# A nanobody against an actinomycete carrier domain

The starting design was a nanobody modelled against a carrier domain-containing protein from Actinomycetes, with all three of its binding loops (CDRs) and part of its framework facing the target. All structures here were computed, and every statement about binding is a prediction drawn from a modelled interface, not a measurement.

Target sequence: MSSVQNRFFGLLANKIGIETAALVPDATLESLDLDSLLLIELSVAVEKEFGVVVDETELSVERTLGDVLATLDEKLAVQA

Starting nanobody: QVQLQESGGGLVQAGGSLRLSCAASGSISSDAVFGWYRQAPGKEREFVAAIASSGRTLYADSVKGRFTISRDNAKNTVYLQMNSLKPEDTAVYYCAVHPGYSSAEKYWGQGTQVTVSS

Co-folded model of the target and the binder:
């Protein structure tokens, strides 16, 4: 597991409160019951943790955790 | 465990303003996220605005520039200032909160009616 994935899933578990067993790459944000309120909190947490912006428009509920990780990895690669 | 009490709804003419309040009580952490939703008759409940614990806000496109969400953390109260109201804003407005404590559980108020006449 990449350290980016571990840190991202850690935010979902520890900040948002998603059960660890539900944190799989194929899970959609909708299947995790992430609503607009939680998505803004997740966006804030990601920016604080990684120093990059993944805003609420990039966290569409139909996307999977894997899709979001790919977006995050891409942003971190540009920053480097 | 969490109770939400909305107030400030009512009847207003188009172009007018209203300020909604939502007082929260119960077990609410400093990480709580508050928001407003609305539901017009025959329509699905739709998102209006949210405010994160950091103060970062998000608005539905239909209300940007007209509505402002704010919070008073000392009072666990969230506000929705609604300006330049339109008949299309007529709905029951619901306060919602994710109280935190590493839980995705969401709580709803009972709603307050906002009616905008032309």
């Amino acid at each position: 597991m990449s350290s980016v994935q571990n840190r991202f899933f850690g935010l979902l578990a520890n900040k948002i409160g998603i059960e660890t067993a539900a944190l799989v790459p194929d899970a959609t944000l909708e299947s995790l019951d992430l609503d607009s309120l939680l998505l803004i909190e997740l966006s804030v947490a990601v920016e604080k943790e990684f120093g990059v912006v993944v805003d609420e428009t990039e966290l569409s509920v139909e996307r999977t955790l894997g899709d979001v990780l790919a977006t995050l990895d891409e942003k971190l690669a540009v920053q480097a | 465990q969490v109770q939400l009490q909305e107030s400030g709804g009512g009847l207003v003419q188009a172009g007018g303003s209203l300020r909604l309040s939502c007082a929260a009580s119960g077990s609410i952490s400093s990480d709580a996220v508050f928001g407003w939703y609305r539901q017009a008759p025959g329509k699905e409940r739709e998102f209006v605005a949210a405010i994160a614990s950091s103060g970062r806000t998000l608005y539905a496109d239909s209300v940007k520039g007209r509505f402002t969400i704010s919070r008073d953390n000392a009072k666990n109260t969230v506000y929705l200032q609604m300006n330049s109201l339109k008949p299309e804003d007529t709905a029951v407005y619901y306060c919602a909160v994710h109280p935190g404590y590493s839980s995705a559980e969401k709580y709803w108020g009972q709603g307050t009616q906002v009616t905008v006449s032309s």

Residues are numbered sequentially along each chain, without an antibody numbering scheme.

The nanobody sat over the target helix bearing Leu37, Ile40, Glu41 and Val44. The binder's Val33, Tyr37, Phe47, Ala50 and His98 surrounded target Leu37. From CDR2, Ala52 rested on target Ile40, while Arg56 reached toward target Glu47 and Glu56. From CDR3, His98 and Lys106 engaged target Asp35, and Ser102 and Ala104 hydrogen-bonded to the target backbone at Asn14 and Ile16. In CDR1, Asp31 lay near the like charge of target Glu41.

Every change was made in the binder, and each mutant was compared with the parent sequence, the best design up to that point.

## 1. Arg56Tyr

Arg56 in CDR2 lay across target Ile40 and Val44, hydrogen-bonded to Ser43 and formed salt bridges with Glu47 and Glu56. The Arg56Tyr mutant was predicted to be less able to bind and was set aside. It could not be placed reliably on the target. Tyrosine offers packing surface but probably could not replace a positive charge beside these carboxylates.

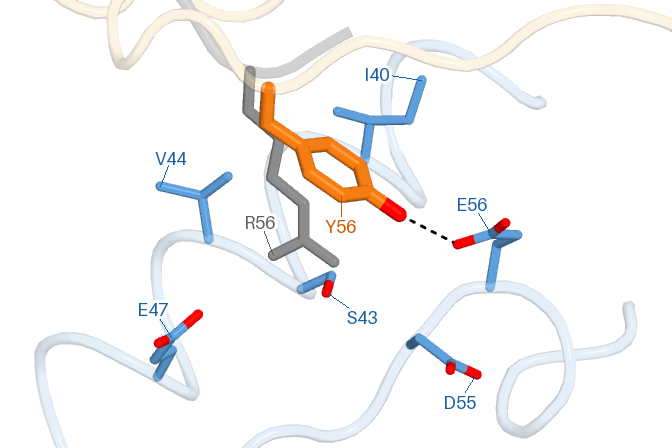
Arg56Tyr near target Ile40, Ser43, Val44, Glu47 and Glu56, with the old side chain gray, the new one orange and target residues blue. Throughout, dashed lines are the polar contacts of just the one model drawn; the text goes by what most predictions agree on, which may be fewer bonds.

## 2. Val97Leu and Ala104Tyr

In CDR3, Val97 grazed target Leu37, and Ala104 made a backbone hydrogen bond with target Ile16. The mutant's modelled hold was about unchanged, so the parent sequence stayed. Leu97 remained marginal, while Tyr104 kept the bond and added packing against target Ile16, Ile18 and Leu38. The extra contact brought no evident net gain.

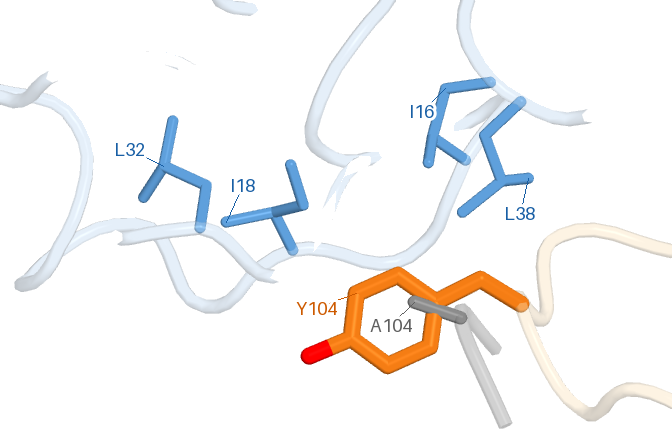
Ala104Tyr beside target Ile16, Ile18, Leu32 and Leu38.

## 3. His98Tyr

His98 in CDR3 hydrogen-bonded to target Asp35 and packed against it, Leu37 and Leu38. With tyrosine there, predicted binding went up, and this mutant became the parent sequence. Tyr98 had the same partners. Its larger ring may have covered the leucines better while still offering a donor to the carboxylate.

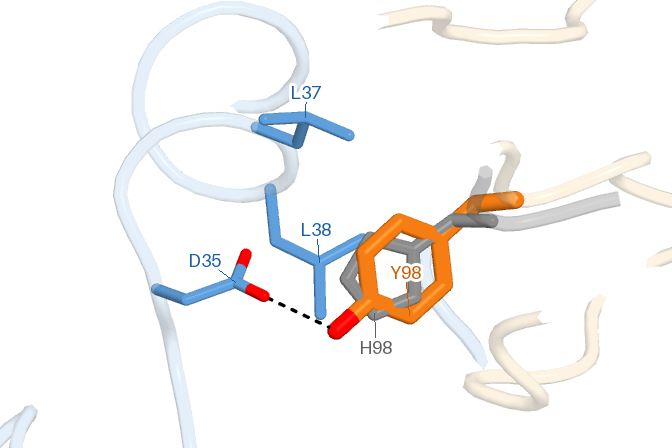
His98Tyr with target Asp35, Leu37 and Leu38.

## 4. Ser54Asp and Tyr101Ile

Ser54 in CDR2 rested on target Val44, whereas Tyr101 in CDR3 had no lasting contact. The mutant was expected to bind about as well as the parent sequence and was not kept. Asp54 still met target Val44, and Ile101 remained unengaged. Either both changes mattered little or their effects cancelled.

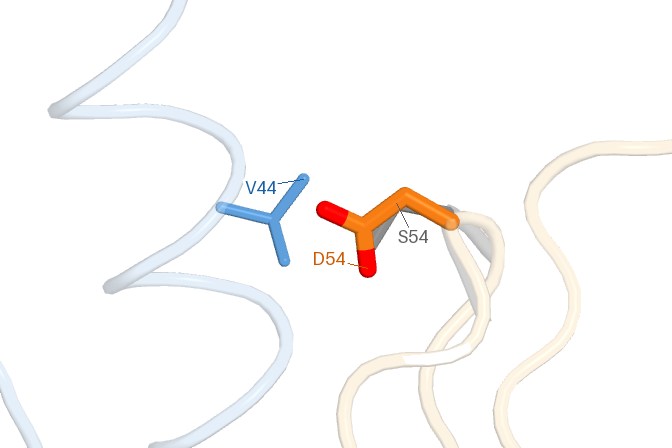
Ser54Asp next to target Val44.

## 5. Ala50Ser

Ala50 in CDR2 pressed its methyl group against target Leu37. In the serine mutant, the computed hold was far weaker, and the change was dropped. No dependable pose emerged. A hydroxyl in this close, nonpolar setting would probably give up water without finding a partner.

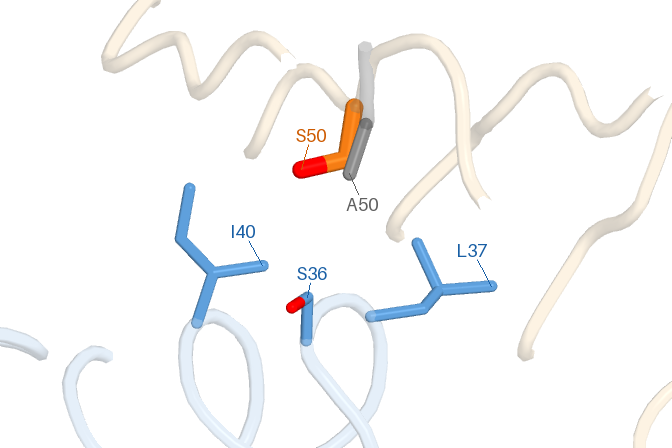
Ala50Ser among target Ser36, Leu37 and Ile40.

## 6. Val33Pro and Ser103Asn

Val33 in CDR1 packed against target Leu37 and Glu41, and Ser103 in CDR3 brushed target Ile16 and Gly17. With both changes, predicted binding went down, and neither was kept. Pro33 retained valine's partners, and Asn103 hydrogen-bonded to the backbone of target Gly17. The binder's Tyr37 gained a bond to target Asp35, but it and Phe47 left target Leu37. That lost packing may have outweighed the new bonds.

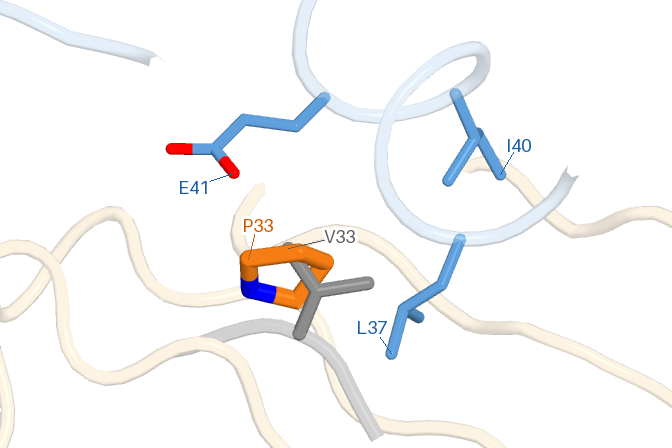
Val33Pro near target Leu37, Ile40 and Glu41.

## 7. Phe34Met

Phe34 in CDR1 made only glancing contact with target Leu37. Methionine was predicted to leave the binder less able to bind, so phenylalanine stayed. Met34 was just as peripheral, but the binder's Ser54 left target Val44 and its Tyr37 bonded to target Asp35. Position 34 usually faces a nanobody's core, so the effect may have come through support of the loops.

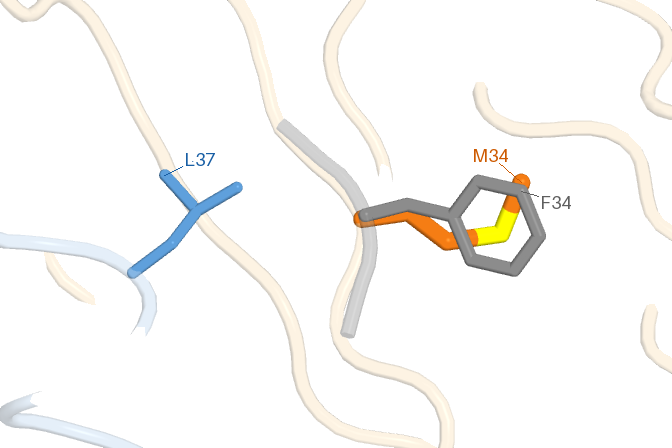
Phe34Met and target Leu37.

## 8. Phe34Leu, Tyr98Phe and Ser103Asp

Phe34 and Ser103 lay at the margins of the interface, while Tyr98 bonded to target Asp35 and covered Leu37 and Leu38. The mutant's predicted hold was much weaker, and it was discarded. Its placement was too uncertain to assign contacts. Phenylalanine lacks the hydroxyl available to target Asp35, a plausible cost, but either accompanying change could also have been responsible.

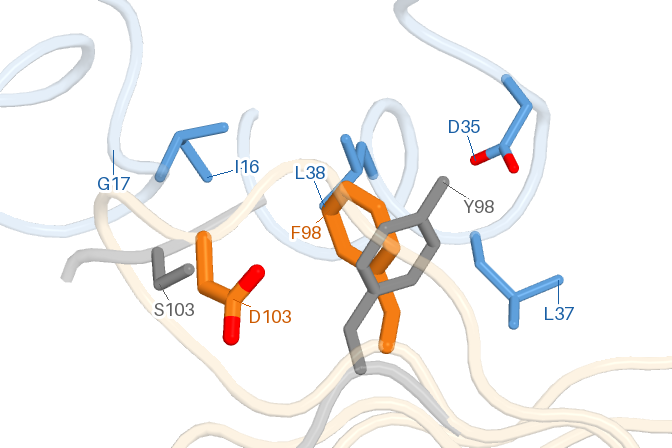
Tyr98Phe and Ser103Asp, overlaid on the parent's pose, with target Ile16, Gly17, Asp35, Leu37 and Leu38.

## 9. Tyr98Trp

Tyr98 combined a hydrogen bond to target Asp35 with packing on the neighboring leucines. With tryptophan, computed binding fell sharply, and tyrosine was retained. Trp98 lay against target Lys15, Ile16, Leu38 and Glu41, without the bond to Asp35. The binder's Tyr37, Phe47 and Ala50 all lost target Leu37, although Tyr37 and Lys106 made new contacts nearby. The indole seemed too bulky for the original seat.

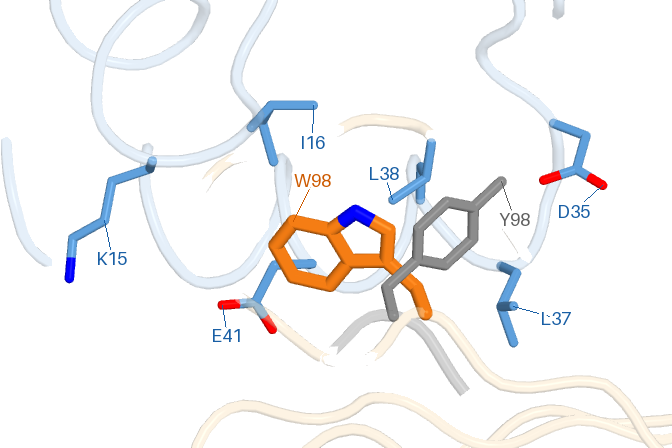
Tyr98Trp amid target Lys15, Ile16, Asp35, Leu37, Leu38 and Glu41.

## 10. Ser54Asp and Leu58Asn

In CDR2, Ser54 touched target Val44 and Leu58 touched target Glu56. This mutant was predicted to be better able to bind and became the parent sequence. Both new residues kept the same partners, so the contacts did not explain the gain. An amide may suit a carboxylate neighbor better than leucine does, but neither change was tested alone.

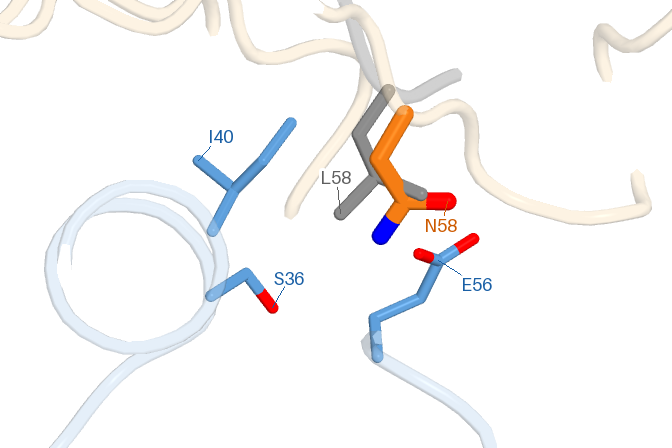
Leu58Asn near target Ser36, Ile40 and Glu56.

## 11. Asn58Lys

Asn58 in CDR2 lay against target Glu56. In the lysine mutant, the modelled hold was essentially unchanged, and asparagine stayed. Lys58 still touched target Glu56 and also packed against and hydrogen-bonded to target Ser36. It formed no salt bridge, and ordering its flexible chain may have offset the added contact.

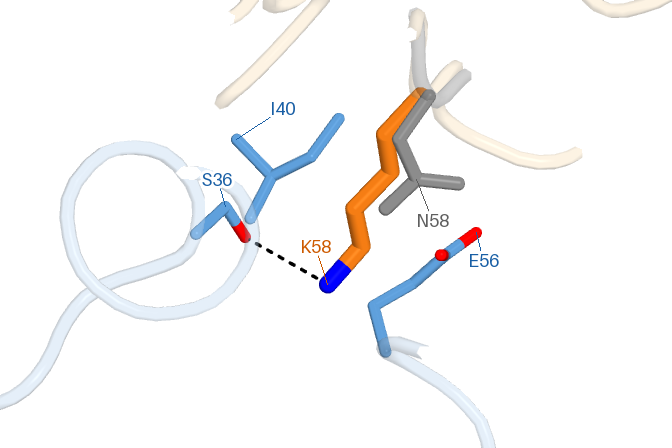
Asn58Lys with target Ser36, Ile40 and Glu56.

## 12. Ser53Thr and Asn58Arg

Ser53 in CDR2 hydrogen-bonded to target Glu41 through both backbone and side chain, and Asn58 touched target Glu56. With the two changes, predicted binding dropped steeply, so the parent sequence stood. Arg58 formed a salt bridge with target Glu56, but Thr53 made no stable contact. Threonine's extra methyl may have spoiled the fit at target Glu41, though arginine could not be cleared of a part.

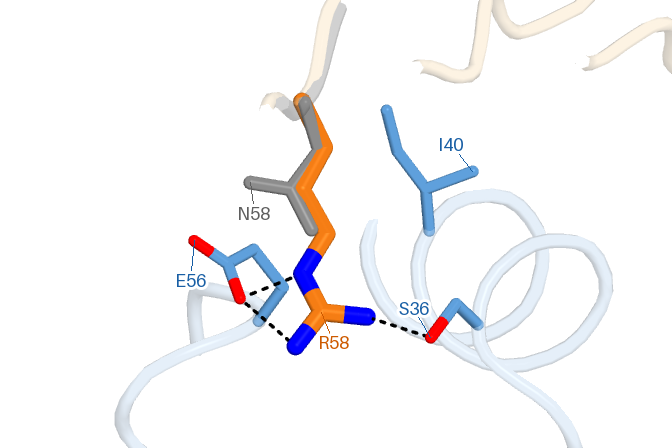
Asn58Arg beside target Ser36, Ile40 and Glu56.

## 13. Val33Trp and Asn58Arg

Val33 sat against target Leu37 and Glu41, and Asn58 against target Glu56. The mutant was expected to be far less able to bind and was not kept. Trp33 retained valine's partners and bonded to the backbone of target Leu37, while Arg58 touched target Glu56 without a salt bridge. The binder's Phe47 lost target Leu37, and Tyr98 no longer packed on target Asp35. Crowding by tryptophan was plausible, although arginine was common to this mutant and the previous one.

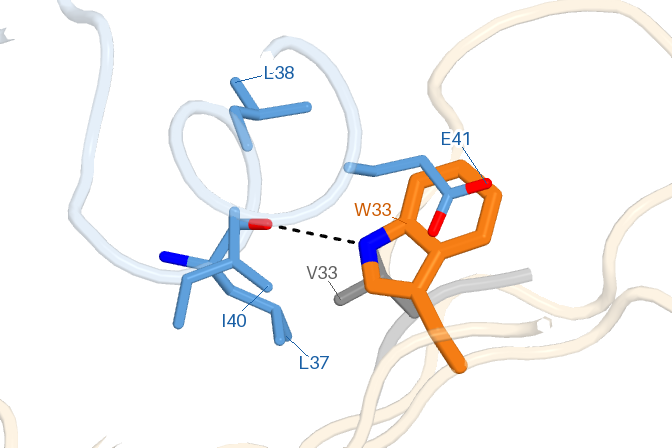
Val33Trp near target Leu37, Leu38, Ile40 and Glu41.

## 14. Ala52Ile, Ala96Asp and Ser102Ala

Ala52 in CDR2 packed on target Ile40. In CDR3, Ala96 skimmed target Leu37, and Ser102 touched target Asn14 and bonded to its backbone. The mutant's computed hold was far weaker, and it was set aside. Modelling gave no trustworthy arrangement. Added bulk at 52, a possibly buried charge at 96 and the missing hydroxyl at 102 could each have contributed.

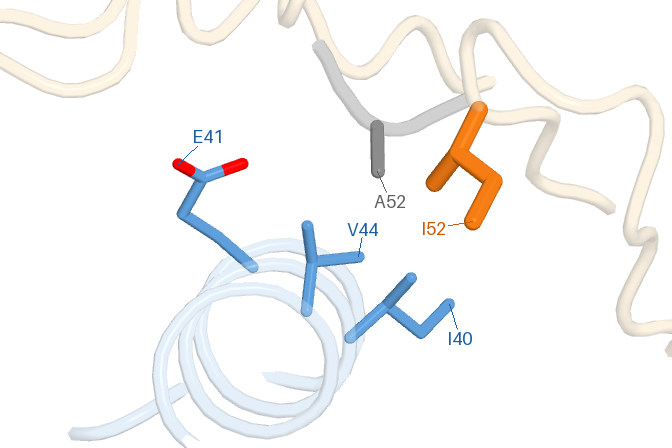
Ala52Ile facing target Ile40, Glu41 and Val44.

## 15. Tyr101Ile

Tyr101 in CDR3 had no persistent partner on the target. With isoleucine as the only change, predicted binding went down, and the parent sequence was retained. Ile101 found no partner either, and the binder's Ala104 lost its backbone bond with target Ile16. The change may have acted through the shape of the loop.

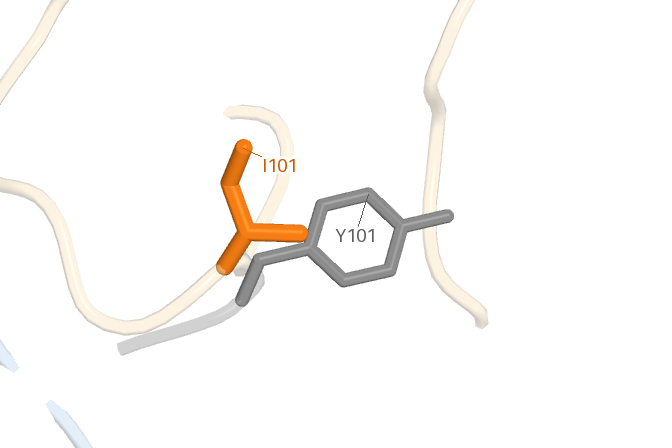
Tyr101Ile, with no target residue close enough to be drawn.

## 16. Ala52Ser, Ser53Leu and Ser103Leu

Ala52 rested on target Ile40, Ser53 bonded to target Glu41, and Ser103 lightly touched target Ile16 and Gly17. The mutant was predicted to be much less able to bind and was dropped. Ser52 only grazed the helix, and Leu53 had no lasting contact. Leu103 packed on target Ile16 and Leu38, but the binder's Ser102 and Ala104 lost their bonds to the target backbone. The gains, which included a bond from Arg56 to the backbone of target Ser43, apparently could not offset losses in both loops.

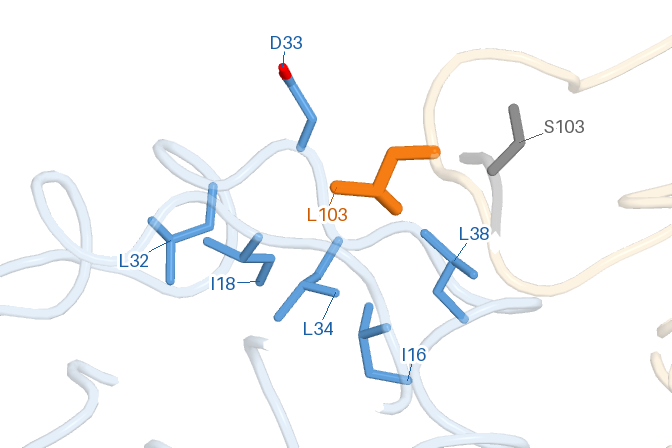
Ser103Leu, with the old binder overlaid on the new pose, near target Ile16, Ile18, Leu32 and Leu38.

## 17. Ala52Lys and Arg56His

Both Ala52 and Arg56 packed on target Ile40, and Arg56 also engaged target Ser43, Val44 and Glu47. In this mutant the predicted hold was far weaker, so the parent sequence stayed. No reliable pose was found. Lysine may have been too long for alanine's space, and histidine, shorter than arginine and mostly neutral, was unlikely to preserve the salt bridge to target Glu47.

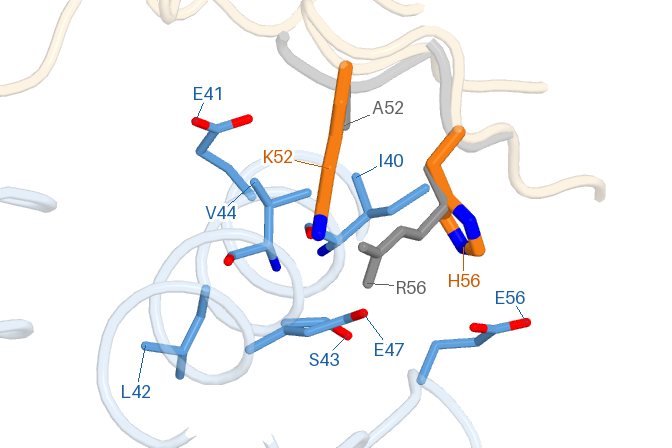
Ala52Lys and Arg56His, overlaid on the parent's pose, with target Ile40, Glu41, Ser43, Val44, Glu47 and Glu56.

## 18. Val33Pro, Gly100Asp and Tyr101Ile

Val33 packed on target Leu37 and Glu41, while Gly100 and Tyr101 in CDR3 had no regular contacts. With all three changes, predicted binding went up, and the mutant became the parent sequence. Pro33 kept valine's partners and Asp100 remained unengaged, but Ile101 now packed against target Lys15, Leu38 and Glu41. The binder's Ser102 formed a backbone bond with target Lys15, while the bonds to target Asn14 and Ile16 disappeared, as did Phe47's contact with target Leu37.

Replacing a flexible glycine may have reshaped CDR3 and brought isoleucine into use. Pro33 and Ile101 had each appeared in mutants with weaker predicted binding, so the credit belonged to the combination.

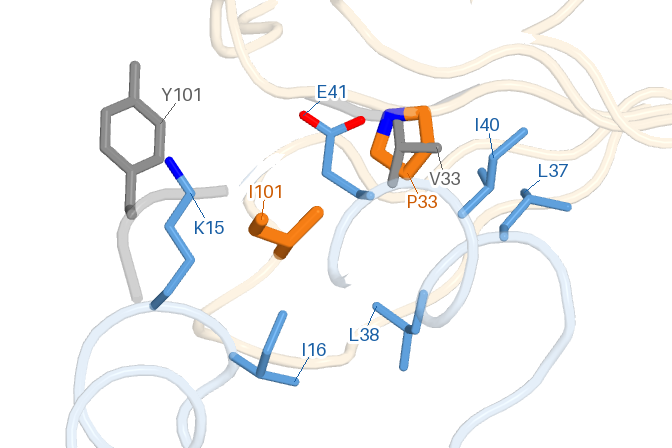
Val33Pro and Tyr101Ile with target Lys15, Ile16, Leu37, Leu38, Ile40 and Glu41.

## 19. Phe34His and Asp54Leu

Phe34 lay just within reach of target Leu37, and Asp54 rested on target Val44. The mutant was expected to be far less able to bind and was not kept. Both new residues retained those contacts, and the binder's Ala52 gained target Glu41. However, target Lys15 lost its salt bridge with the binder's Asp31, its packing with Ile101 and its bond with Ser102. A polar ring in the core may have unsettled the loops, though the effect of Leu54 could not be separated.

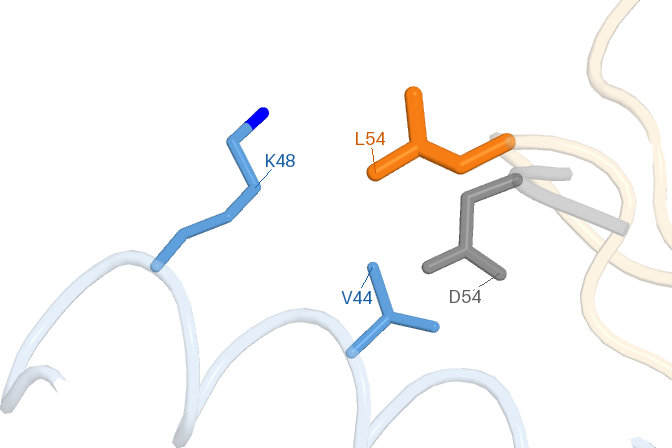
Asp54Leu near target Val44 and Lys48.

## The resulting design

The best design was mutant 18, which carried Val33Pro, Ser54Asp, Leu58Asn, His98Tyr, Gly100Asp and Tyr101Ile. It was predicted to bind far better than the starting design, with moderate confidence in the modelled interface.

Final nanobody: QVQLQESGGGLVQAGGSLRLSCAASGSISSDAPFGWYRQAPGKEREFVAAIASDGRTNYADSVKGRFTISRDNAKNTVYLQMNSLKPEDTAVYYCAVYPDISSAEKYWGQGTQVTVSS

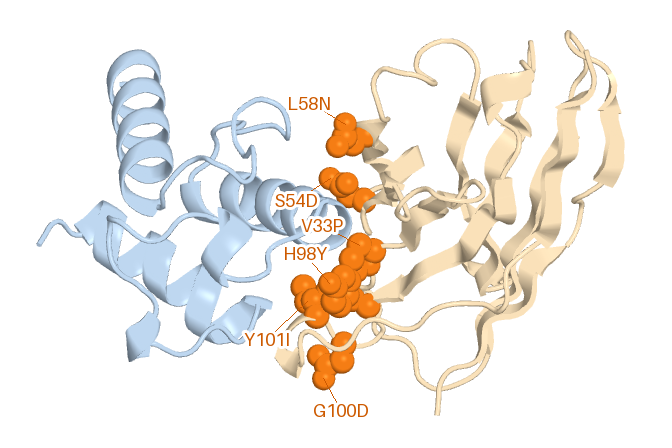
The whole final complex, with the target pale blue, the binder pale orange and side chains that differ from the start as orange spheres.

## What the target asked of a binder

The predictions favored a close, largely nonpolar enclosure for target Leu37 and Ile40, built from the binder's Pro33, Tyr37, Ala50, Ala52 and Tyr98. Alanine was best kept at 50 and 52. At 98, tyrosine was the preferred ring, covering the leucines while bonding to target Asp35.

Around this center, the target's carboxylates favored donors and positive charges from the binder: Lys106 for Asp35, Ser53 for Glu41 and Arg56 for Glu47. Asparagine and lysine served about equally at 58. Target Lys15 was engaged by the binder's Asp31, Ile101 and Ser102, with isoleucine favored only in company with Pro33 and Asp100.

The predictions argued against serine at 50, tryptophan at 98 and the replacement of Arg56 or Phe34. Larger residues at 52 and 53 and tryptophan at 33 were also suspect, though seen only alongside other changes. New contacts at the rim generally brought no predicted gain when the packing on target Leu37 or the bonds to target Glu41 were lost.